The target is a bacterial sulfur relay protein of the TusE/DsrC/DsvC family.

Target sequence: MAIELDGQTIRTNHDGYVLDRDKWTPALAEVLARLDGIELTEEHWQVILYLRDFYKEYGISPNVRVMLKHMREQWGDERVDRDHLYDLFPKGPAFQGTKYAGLPKPHACVDG

Starting antibody Fv, with heavy (H:) and light (L:) chains each numbered sequentially: VH: EVQLVESGGGLVQPGGSLRLSCAASGFNLSRYLIHWVRQAPGKGLEWVAAILSEPDMTYYADSVKGRFTISADTSKNTAYLQMNSLRAEDTAVYYCSRTDGEGVFDVWGQGTLVTVSS VL: DIQMTQSPSSLSASVGDRVTITCRASQDIDKYLAWYQQKPGKAPKLLIYSASTLQSGVPSRFSGSRSGTDFTLTISSLQPEDFATYYCQQSYSLPATFGQGTKVEIK

The two are predicted to dock like this:
Amino acid sequence: MAIELDGQTIRTNHDGYVLDRDKWTPALAEVLARLDGIELTEEHWQVILYLRDFYKEYGISPNVRVMLKHMREQWGDERVDRDHLYDLFPKGPAFQGTKYAGLPKPHACVDG
Amino acid sequence: EVQLVESGGGLVQPGGSLRLSCAASGFNLSRYLIHWVRQAPGKGLEWVAAILSEPDMTYYADSVKGRFTISADTSKNTAYLQMNSLRAEDTAVYYCSRTDGEGVFDVWGQGTLVTVSS
Amino acid sequence: DIQMTQSPSSLSASVGDRVTITCRASQDIDKYLAWYQQKPGKAPKLLIYSASTLQSGVPSRFSGSRSGTDFTLTISSLQPEDFATYYCQQSYSLPATFGQGTKVEIK
């Protein structure tokens, strides 16, 4: 699979996950989200950028529990829950978040 | 000097248990994904388990899921592999290693031998 | 899981020979492949990561290349200290998976 963006060819796997995470751009994130019918808001971007930073540091993506802990700290709102993340990413915050972040698909054991 | 040192290997009967230790020095264990990788005698390398200690996340190979538990004590800069319900096919040299954001194993311990035999 | 198929399983070569070892991934892993050297009784040592980037302190006679899902480790002029077993590893995702190894014997 491939996406043509700004004169570049961006290869994806069968499920639409970008293969070379070093070629990711914010514009690519918007294209990937729009293919799933999602318009990225500020809260979406904060999750996506957190996932990229986490992956750059550790070479893995966080699960939904870890994502929630971070978002509560960043947003200063302990009322943030799984439903909030699923409202942003209806087919799974870990799966859609990493997809739009240009990261490998999470391991099969990851919920969301 | 960046170093990983395994200990706790030995001879154990099938169905038995053993706990391996992986002591890190020269770096903070919590800054890396810490792995166990094993090598059966005369065979290749097989990934076993991984831990990120902060935040706490763990991963297991299907062959060991439910029998092995990886953990860490960040105050001792040490990771552990608790191995229960051991089988003959678990016989191997067990290496501790780390990966960074590139997903490559850049530091390895010397290995500790686990022999599961009646 | 991503399977790594490595060939040959063993080879013999003379000092000064050019040696190539290949590794094929069962799916597209882009550039995310590493090569390791392991000598008897020792832990593996990282040689190359991201398909072609040489790890610090590794001699320049070692190089890596990629064509699609096929990866090649090349030793341009084999030295006596290069007797070892070599492994590829996909670094794309967990679980980490390795090729079965290639034993290089010096004639």

Structures and outcomes alike are computed, so every change in binding is a prediction rather than a measurement.

The first mutant combines H:L52W with L:Y32D and is predicted to bind far worse than the starting design, our baseline. It cannot be placed reliably on the target, so we can reason only from the old contacts. H:Leu52 in CDR-H2 rests against target Phe54, Tyr58 and Ile60, where tryptophan may be too bulky. L:Tyr32 in CDR-L1 hydrogen-bonds to target Asp20 and the Arg21 backbone, and an aspartate here could repel Asp20.

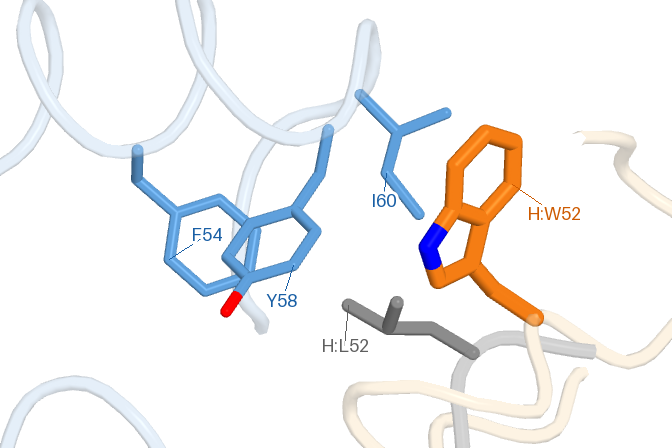
H:L52W beside target Phe54, Tyr58 and Ile60, with the old side chain gray, the new one orange and target residues blue. These views use one predicted model apiece and draw its polar contacts as dashes; the discussion ignores those that don't recur across predictions.

Pairing H:L52F with H:D56E is predicted to diminish binding sharply. H:Phe52 still touches target Phe54 and Tyr58 but loses Ile60, while H:Glu56 keeps the backbone hydrogen bond to target Arg65. Nearby, H:Pro55 leaves target Phe54, and more distant polar contacts with target Asp20 and Arg21 break, suggesting a shift across the interface.

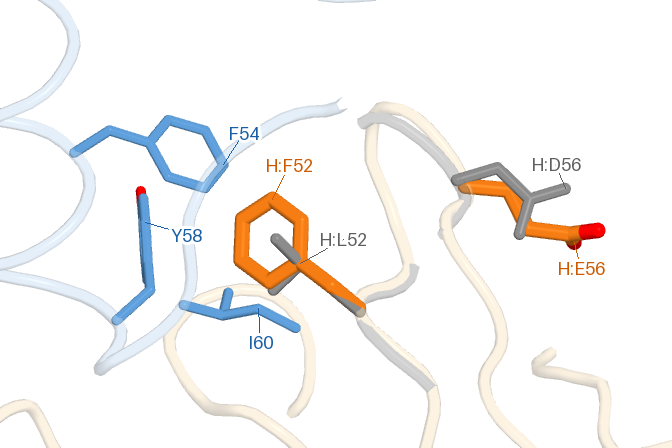
H:L52F and H:D56E with target Phe54, Tyr58 and Ile60.

With H:S53A and L:Y92F, predicted binding is essentially unchanged, and the baseline stays. Neither serine nor alanine at H:53 contacts the target steadily. In CDR-L3, L:Phe92 preserves the packing on target Leu19 and Pro104 and the backbone hydrogen bond to Tyr55, so the hydroxyl of L:Tyr92 appears dispensable.

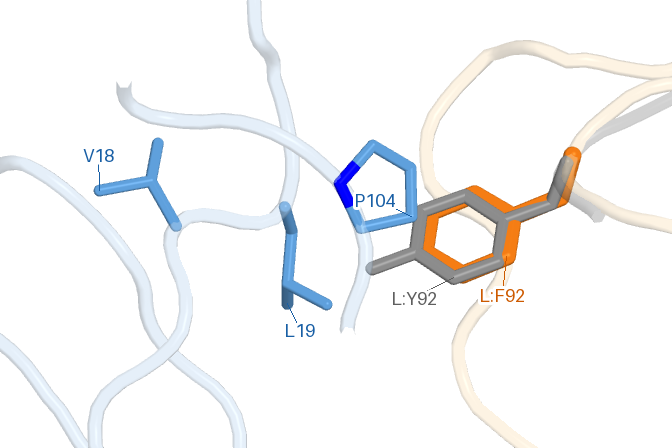
L:Y92F near target Val18, Leu19 and Pro104.

The mutant carrying H:M57Y and L:K31H is a much poorer predicted binder, and its position on the target is uncertain. In the baseline, flexible H:Met57 fits among target Phe54, Ile60, Pro62 and Val66, a space that may not suit a rigid ring. L:Lys31 forms salt bridges with target Asp20 and Asp22, which a mostly neutral histidine would struggle to replace. Either mutation could be responsible.

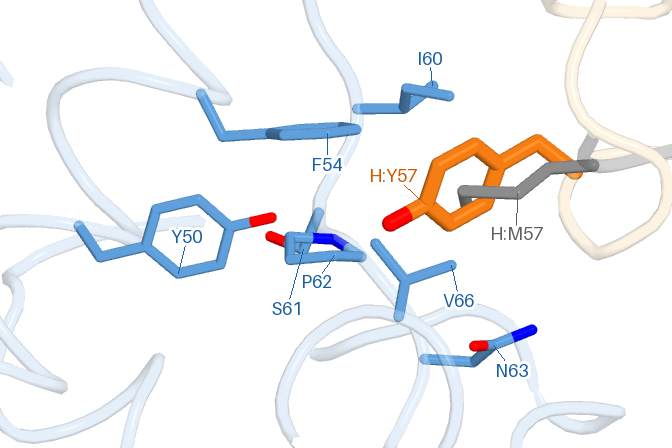
H:M57Y, overlaid on the baseline pose, among target residues including Phe54, Ile60, Pro62 and Val66.

L:D30S alone leaves predicted binding about level and is not adopted. L:Asp30 in CDR-L1 forms a salt bridge with target Arg11 and touches Leu19, but also lies against the negatively charged Asp20. Serine keeps only the Asp20 contact, and L:Lys31 loses its bridge to that residue. Relief from charge repulsion may offset these losses.

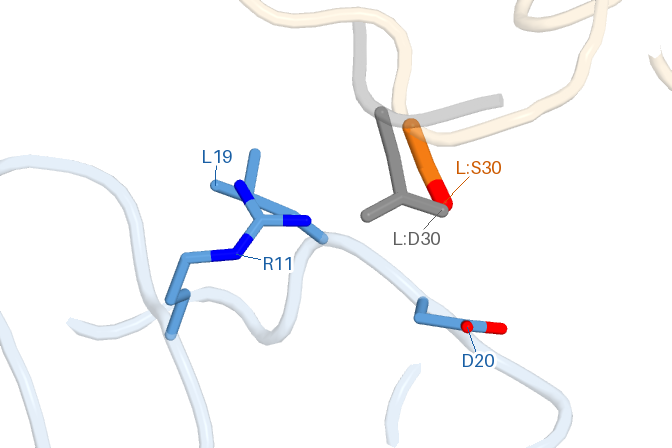
L:D30S beside target Arg11, Leu19 and Asp20.

Combining H:L52F with H:E54R is computed to be strongly unfavorable, and no dependable complex emerges. H:Glu54 only grazes target Tyr58, so its old contact explains little. The charge reversal could matter, as could the larger side chain at H:52 beside target Phe54, Tyr58 and Ile60.

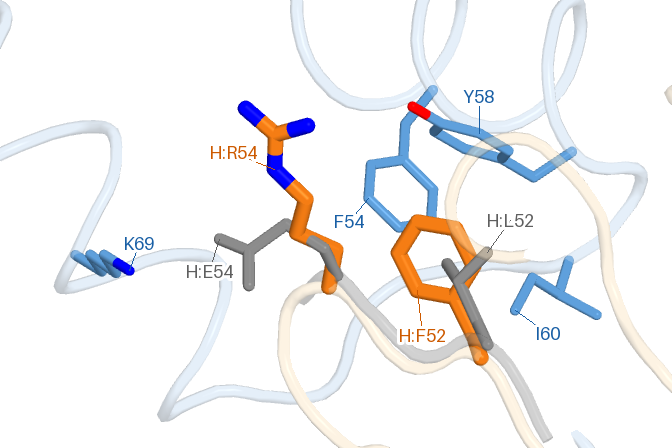
H:L52F and H:E54R with target Phe54, Tyr58, Ile60 and Lys69.

The L:D30W mutant is predicted to bind more weakly. Tryptophan lies against target Leu19 and Asp20 and hydrogen-bonds to the latter, but gives up the salt bridge with Arg11. H:Gly101 also loses its backbone hydrogen bond to target Arg21, and L:Lys31 its bridge to target Asp20. Accommodating the large ring may cost more than its new bond returns.

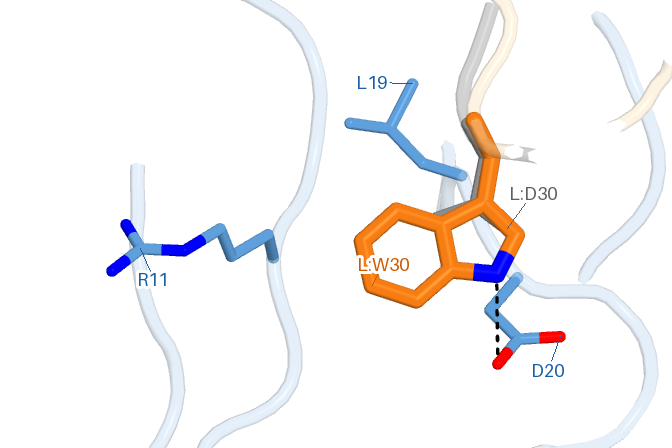
L:D30W next to target Arg11, Leu19 and Asp20.

H:D56S makes no appreciable difference to predicted binding, so the baseline is retained. The hydrogen bond to target Arg65 survives, as is reasonable for a backbone interaction. The negative charge at this CDR-H2 position seems to contribute little.

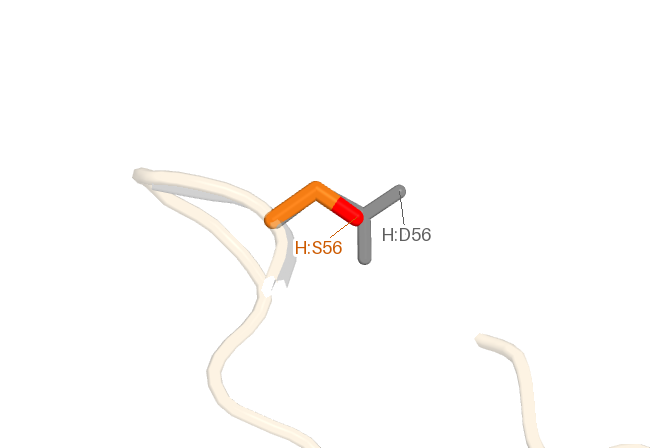
H:D56S, with no target residue near enough to be drawn.

L:D30E is predicted to diminish binding greatly. The mutant has no trustworthy bound structure, so its new contacts are unknown. Glutamate keeps the charge but adds a methylene, perhaps misplacing the carboxylate relative to target Arg11 while still repelling Asp20. A chemically conservative mutation can be costly when attraction and repulsion lie so close together.

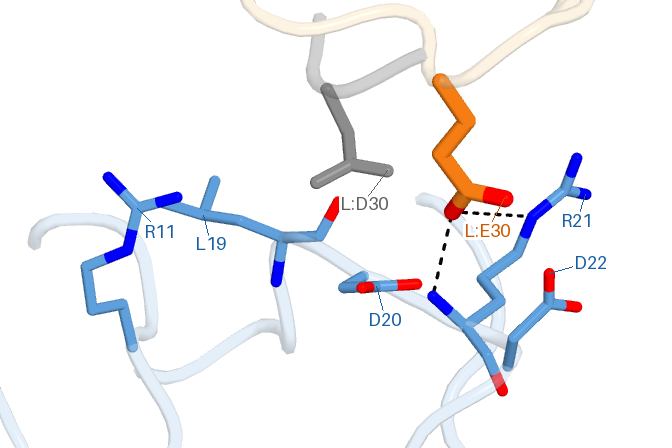
L:D30E with target Arg11, Leu19, Asp20, Arg21 and Asp22.

Together, L:D30E and L:Y32M give a far poorer predicted binder than the baseline. L:Glu30 pairs with target Arg21 instead of Arg11, and L:Asp28 loses its own bridge to Arg11. L:Met32 lacks the tyrosine's hydrogen bonds and merely brushes target Arg21 and Tyr55. Because L:D30E is already damaging alone, the methionine's share is unclear.

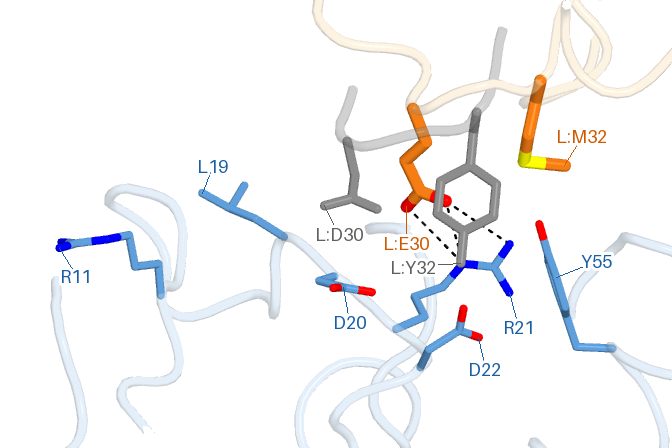
L:D30E and L:Y32M among target residues including Arg11, Asp20, Arg21 and Tyr55.

A mutant with H:S30N and L:Y32F is predicted to bind much more weakly. Position H:30 in CDR-H1 skims target Tyr58 both before and after. L:Phe32 still leans on target Arg21 but loses the hydrogen bonds to Asp20 and the Arg21 backbone, and other contacts with target Arg11, Arg21 and Ile60 disappear. The missing hydroxyl is the likelier cause, although the pair does not isolate it.

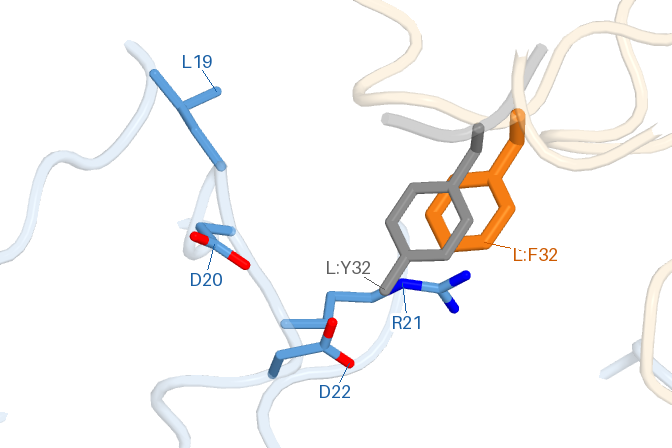
L:Y32F beside target Leu19, Asp20, Arg21 and Asp22.

Introducing H:G101P and L:L94M is predicted to boost binding, and both mutations enter the baseline. In CDR-H3, proline trades glycine's backbone hydrogen bond to target Arg21 for packing against target Lys56 and Glu57, while neighboring H:Glu102 gains a salt bridge with Arg21. Proline may also stiffen the loop in a useful shape. In CDR-L3, L:Leu94 rests on target Ile60, whereas methionine only grazes Ile60 and His107. The contacts point toward the proline, but neither mutation is tested alone.

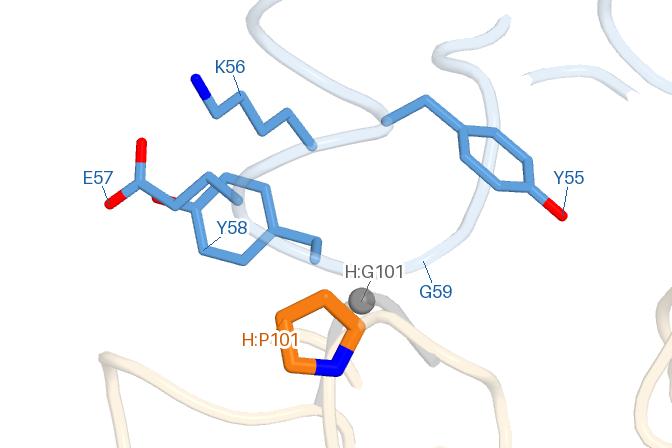
H:G101P along the target stretch from Tyr55 to Gly59.

Against this new baseline, L:K31Y with L:Y92L is computed to be unfavorable. Replacing L:Lys31 removes its salt bridge with target Asp22, and the tyrosine finds no lasting partner. L:Leu92 keeps the backbone hydrogen bond to target Tyr55 but loses the ring's packing on Leu19 and Pro104. The hydrogen bond from L:Tyr32 to target Asp20 also goes, so several losses may add up.

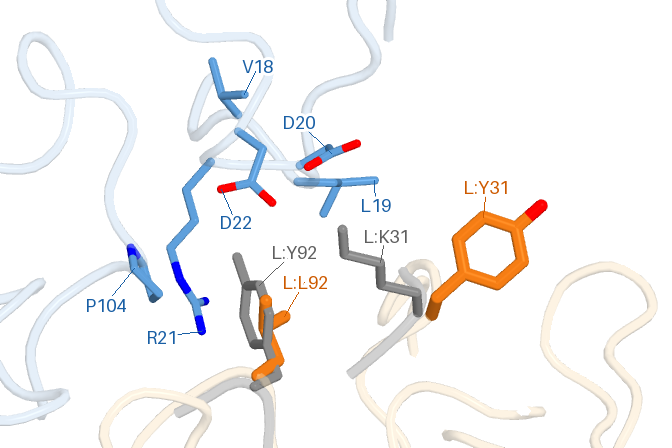
L:K31Y and L:Y92L with target residues including Leu19, Asp20, Asp22 and Pro104.

The H:P55F mutant is predicted to bind more tightly and becomes the baseline. Proline at this CDR-H2 position touches target Phe54 and Val66. Phenylalanine keeps both, reaches target Tyr58 and adds a backbone hydrogen bond to Arg65. H:Arg31 now also lies against target Tyr58 and hydrogen-bonds to it. Here a single mutation earns the credit, probably because the ring covers more of the hydrophobic patch and the backbone is freed from proline's constraint.

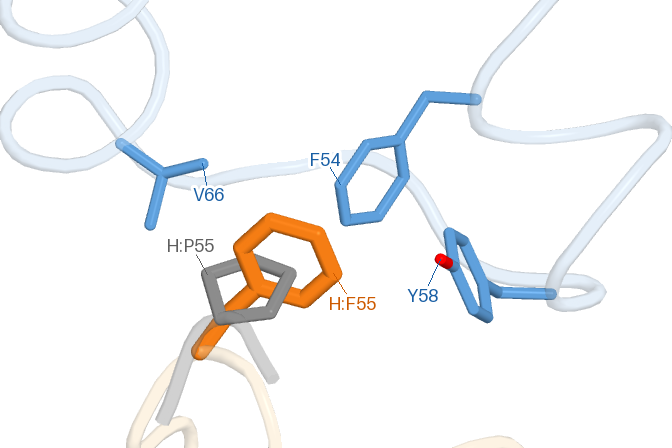
H:P55F beside target Phe54, Tyr58 and Val66.

Adding H:L52F and L:Y32A to that baseline yields a much poorer predicted binder. H:Phe52 retains target Phe54 and Tyr58 and picks up Ile60, but H:Arg31 loses its hold on Tyr58. Alanine at L:32 gives up both the hydrogen bond to target Asp20 and the packing on Arg21, and L:Lys31 separates from target Asp22. The extra hydrophobic contact apparently cannot compensate.

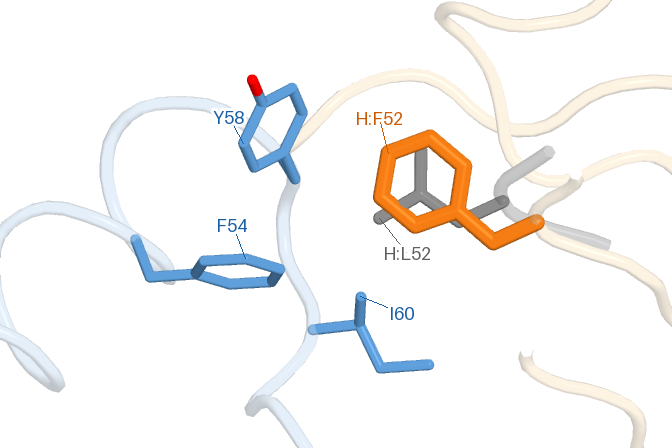
H:L52F against target Phe54, Tyr58 and Ile60.

The combination of H:L52I and L:D30A is predicted to bind worse. Isoleucine, which branches closer to the backbone than leucine, keeps target Tyr58 but loses Phe54. L:Ala30 still touches target Leu19 and Asp20 but cannot form a salt bridge with Arg11. The earlier tolerance of serine at L:30 casts suspicion on the isoleucine, without settling the matter.

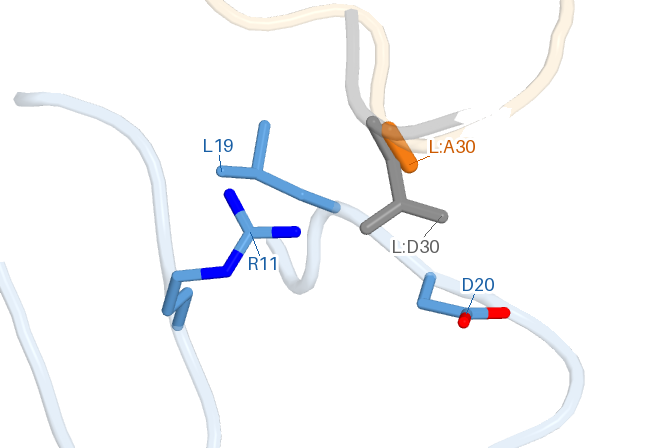
L:D30A near target Arg11, Leu19 and Asp20.

The best design carries H:P55F, H:G101P and L:L94M. It has a confidently modeled interface and is predicted to bind far better than the starting antibody.

Final sequence: VH: EVQLVESGGGLVQPGGSLRLSCAASGFNLSRYLIHWVRQAPGKGLEWVAAILSEFDMTYYADSVKGRFTISADTSKNTAYLQMNSLRAEDTAVYYCSRTDPEGVFDVWGQGTLVTVSS VL: DIQMTQSPSSLSASVGDRVTITCRASQDIDKYLAWYQQKPGKAPKLLIYSASTLQSGVPSRFSGSRSGTDFTLTISSLQPEDFATYYCQQSYSMPATFGQGTKVEIK

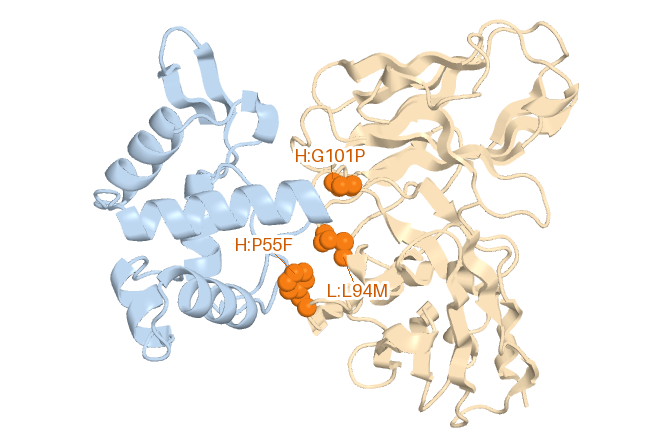
The final complex, with the target pale blue, the binder pale orange and the side chains from H:P55F, H:G101P and L:L94M as orange spheres.

For this target, the predictions favor hydrophobic CDR-H2 side chains fitted to the patch around target Phe54, Tyr58, Pro62 and Val66: phenylalanine at H:55, leucine at H:52 and methionine at H:57. Alongside them, H:Arg31 engages target Glu57 and Tyr58, while H:Leu33, H:Tyr59 and L:Met94 cover target Ile60. Proline at H:101, favored jointly with L:Met94, rests on target Glu57 as the acidic H:Glu102 pairs with target Arg21.

In CDR-L1, the predictions favor a closely fitted polar arrangement: aspartates at L:28 and L:30 facing target Arg11, lysine at L:31 for target Asp22, and tyrosine at L:32, with its hydroxyl on target Asp20 and its ring on Arg21. Serine is tolerated at L:30 and H:56, and either tyrosine or phenylalanine at L:92 can cover target Leu19 and Pro104.

The clearest things to avoid are glutamate and tryptophan at L:30. Replacing H:Leu52, H:Met57, L:Lys31 or L:Tyr32, or removing the ring at L:92, is also predicted to be unfavorable, though that evidence comes entirely from paired mutations.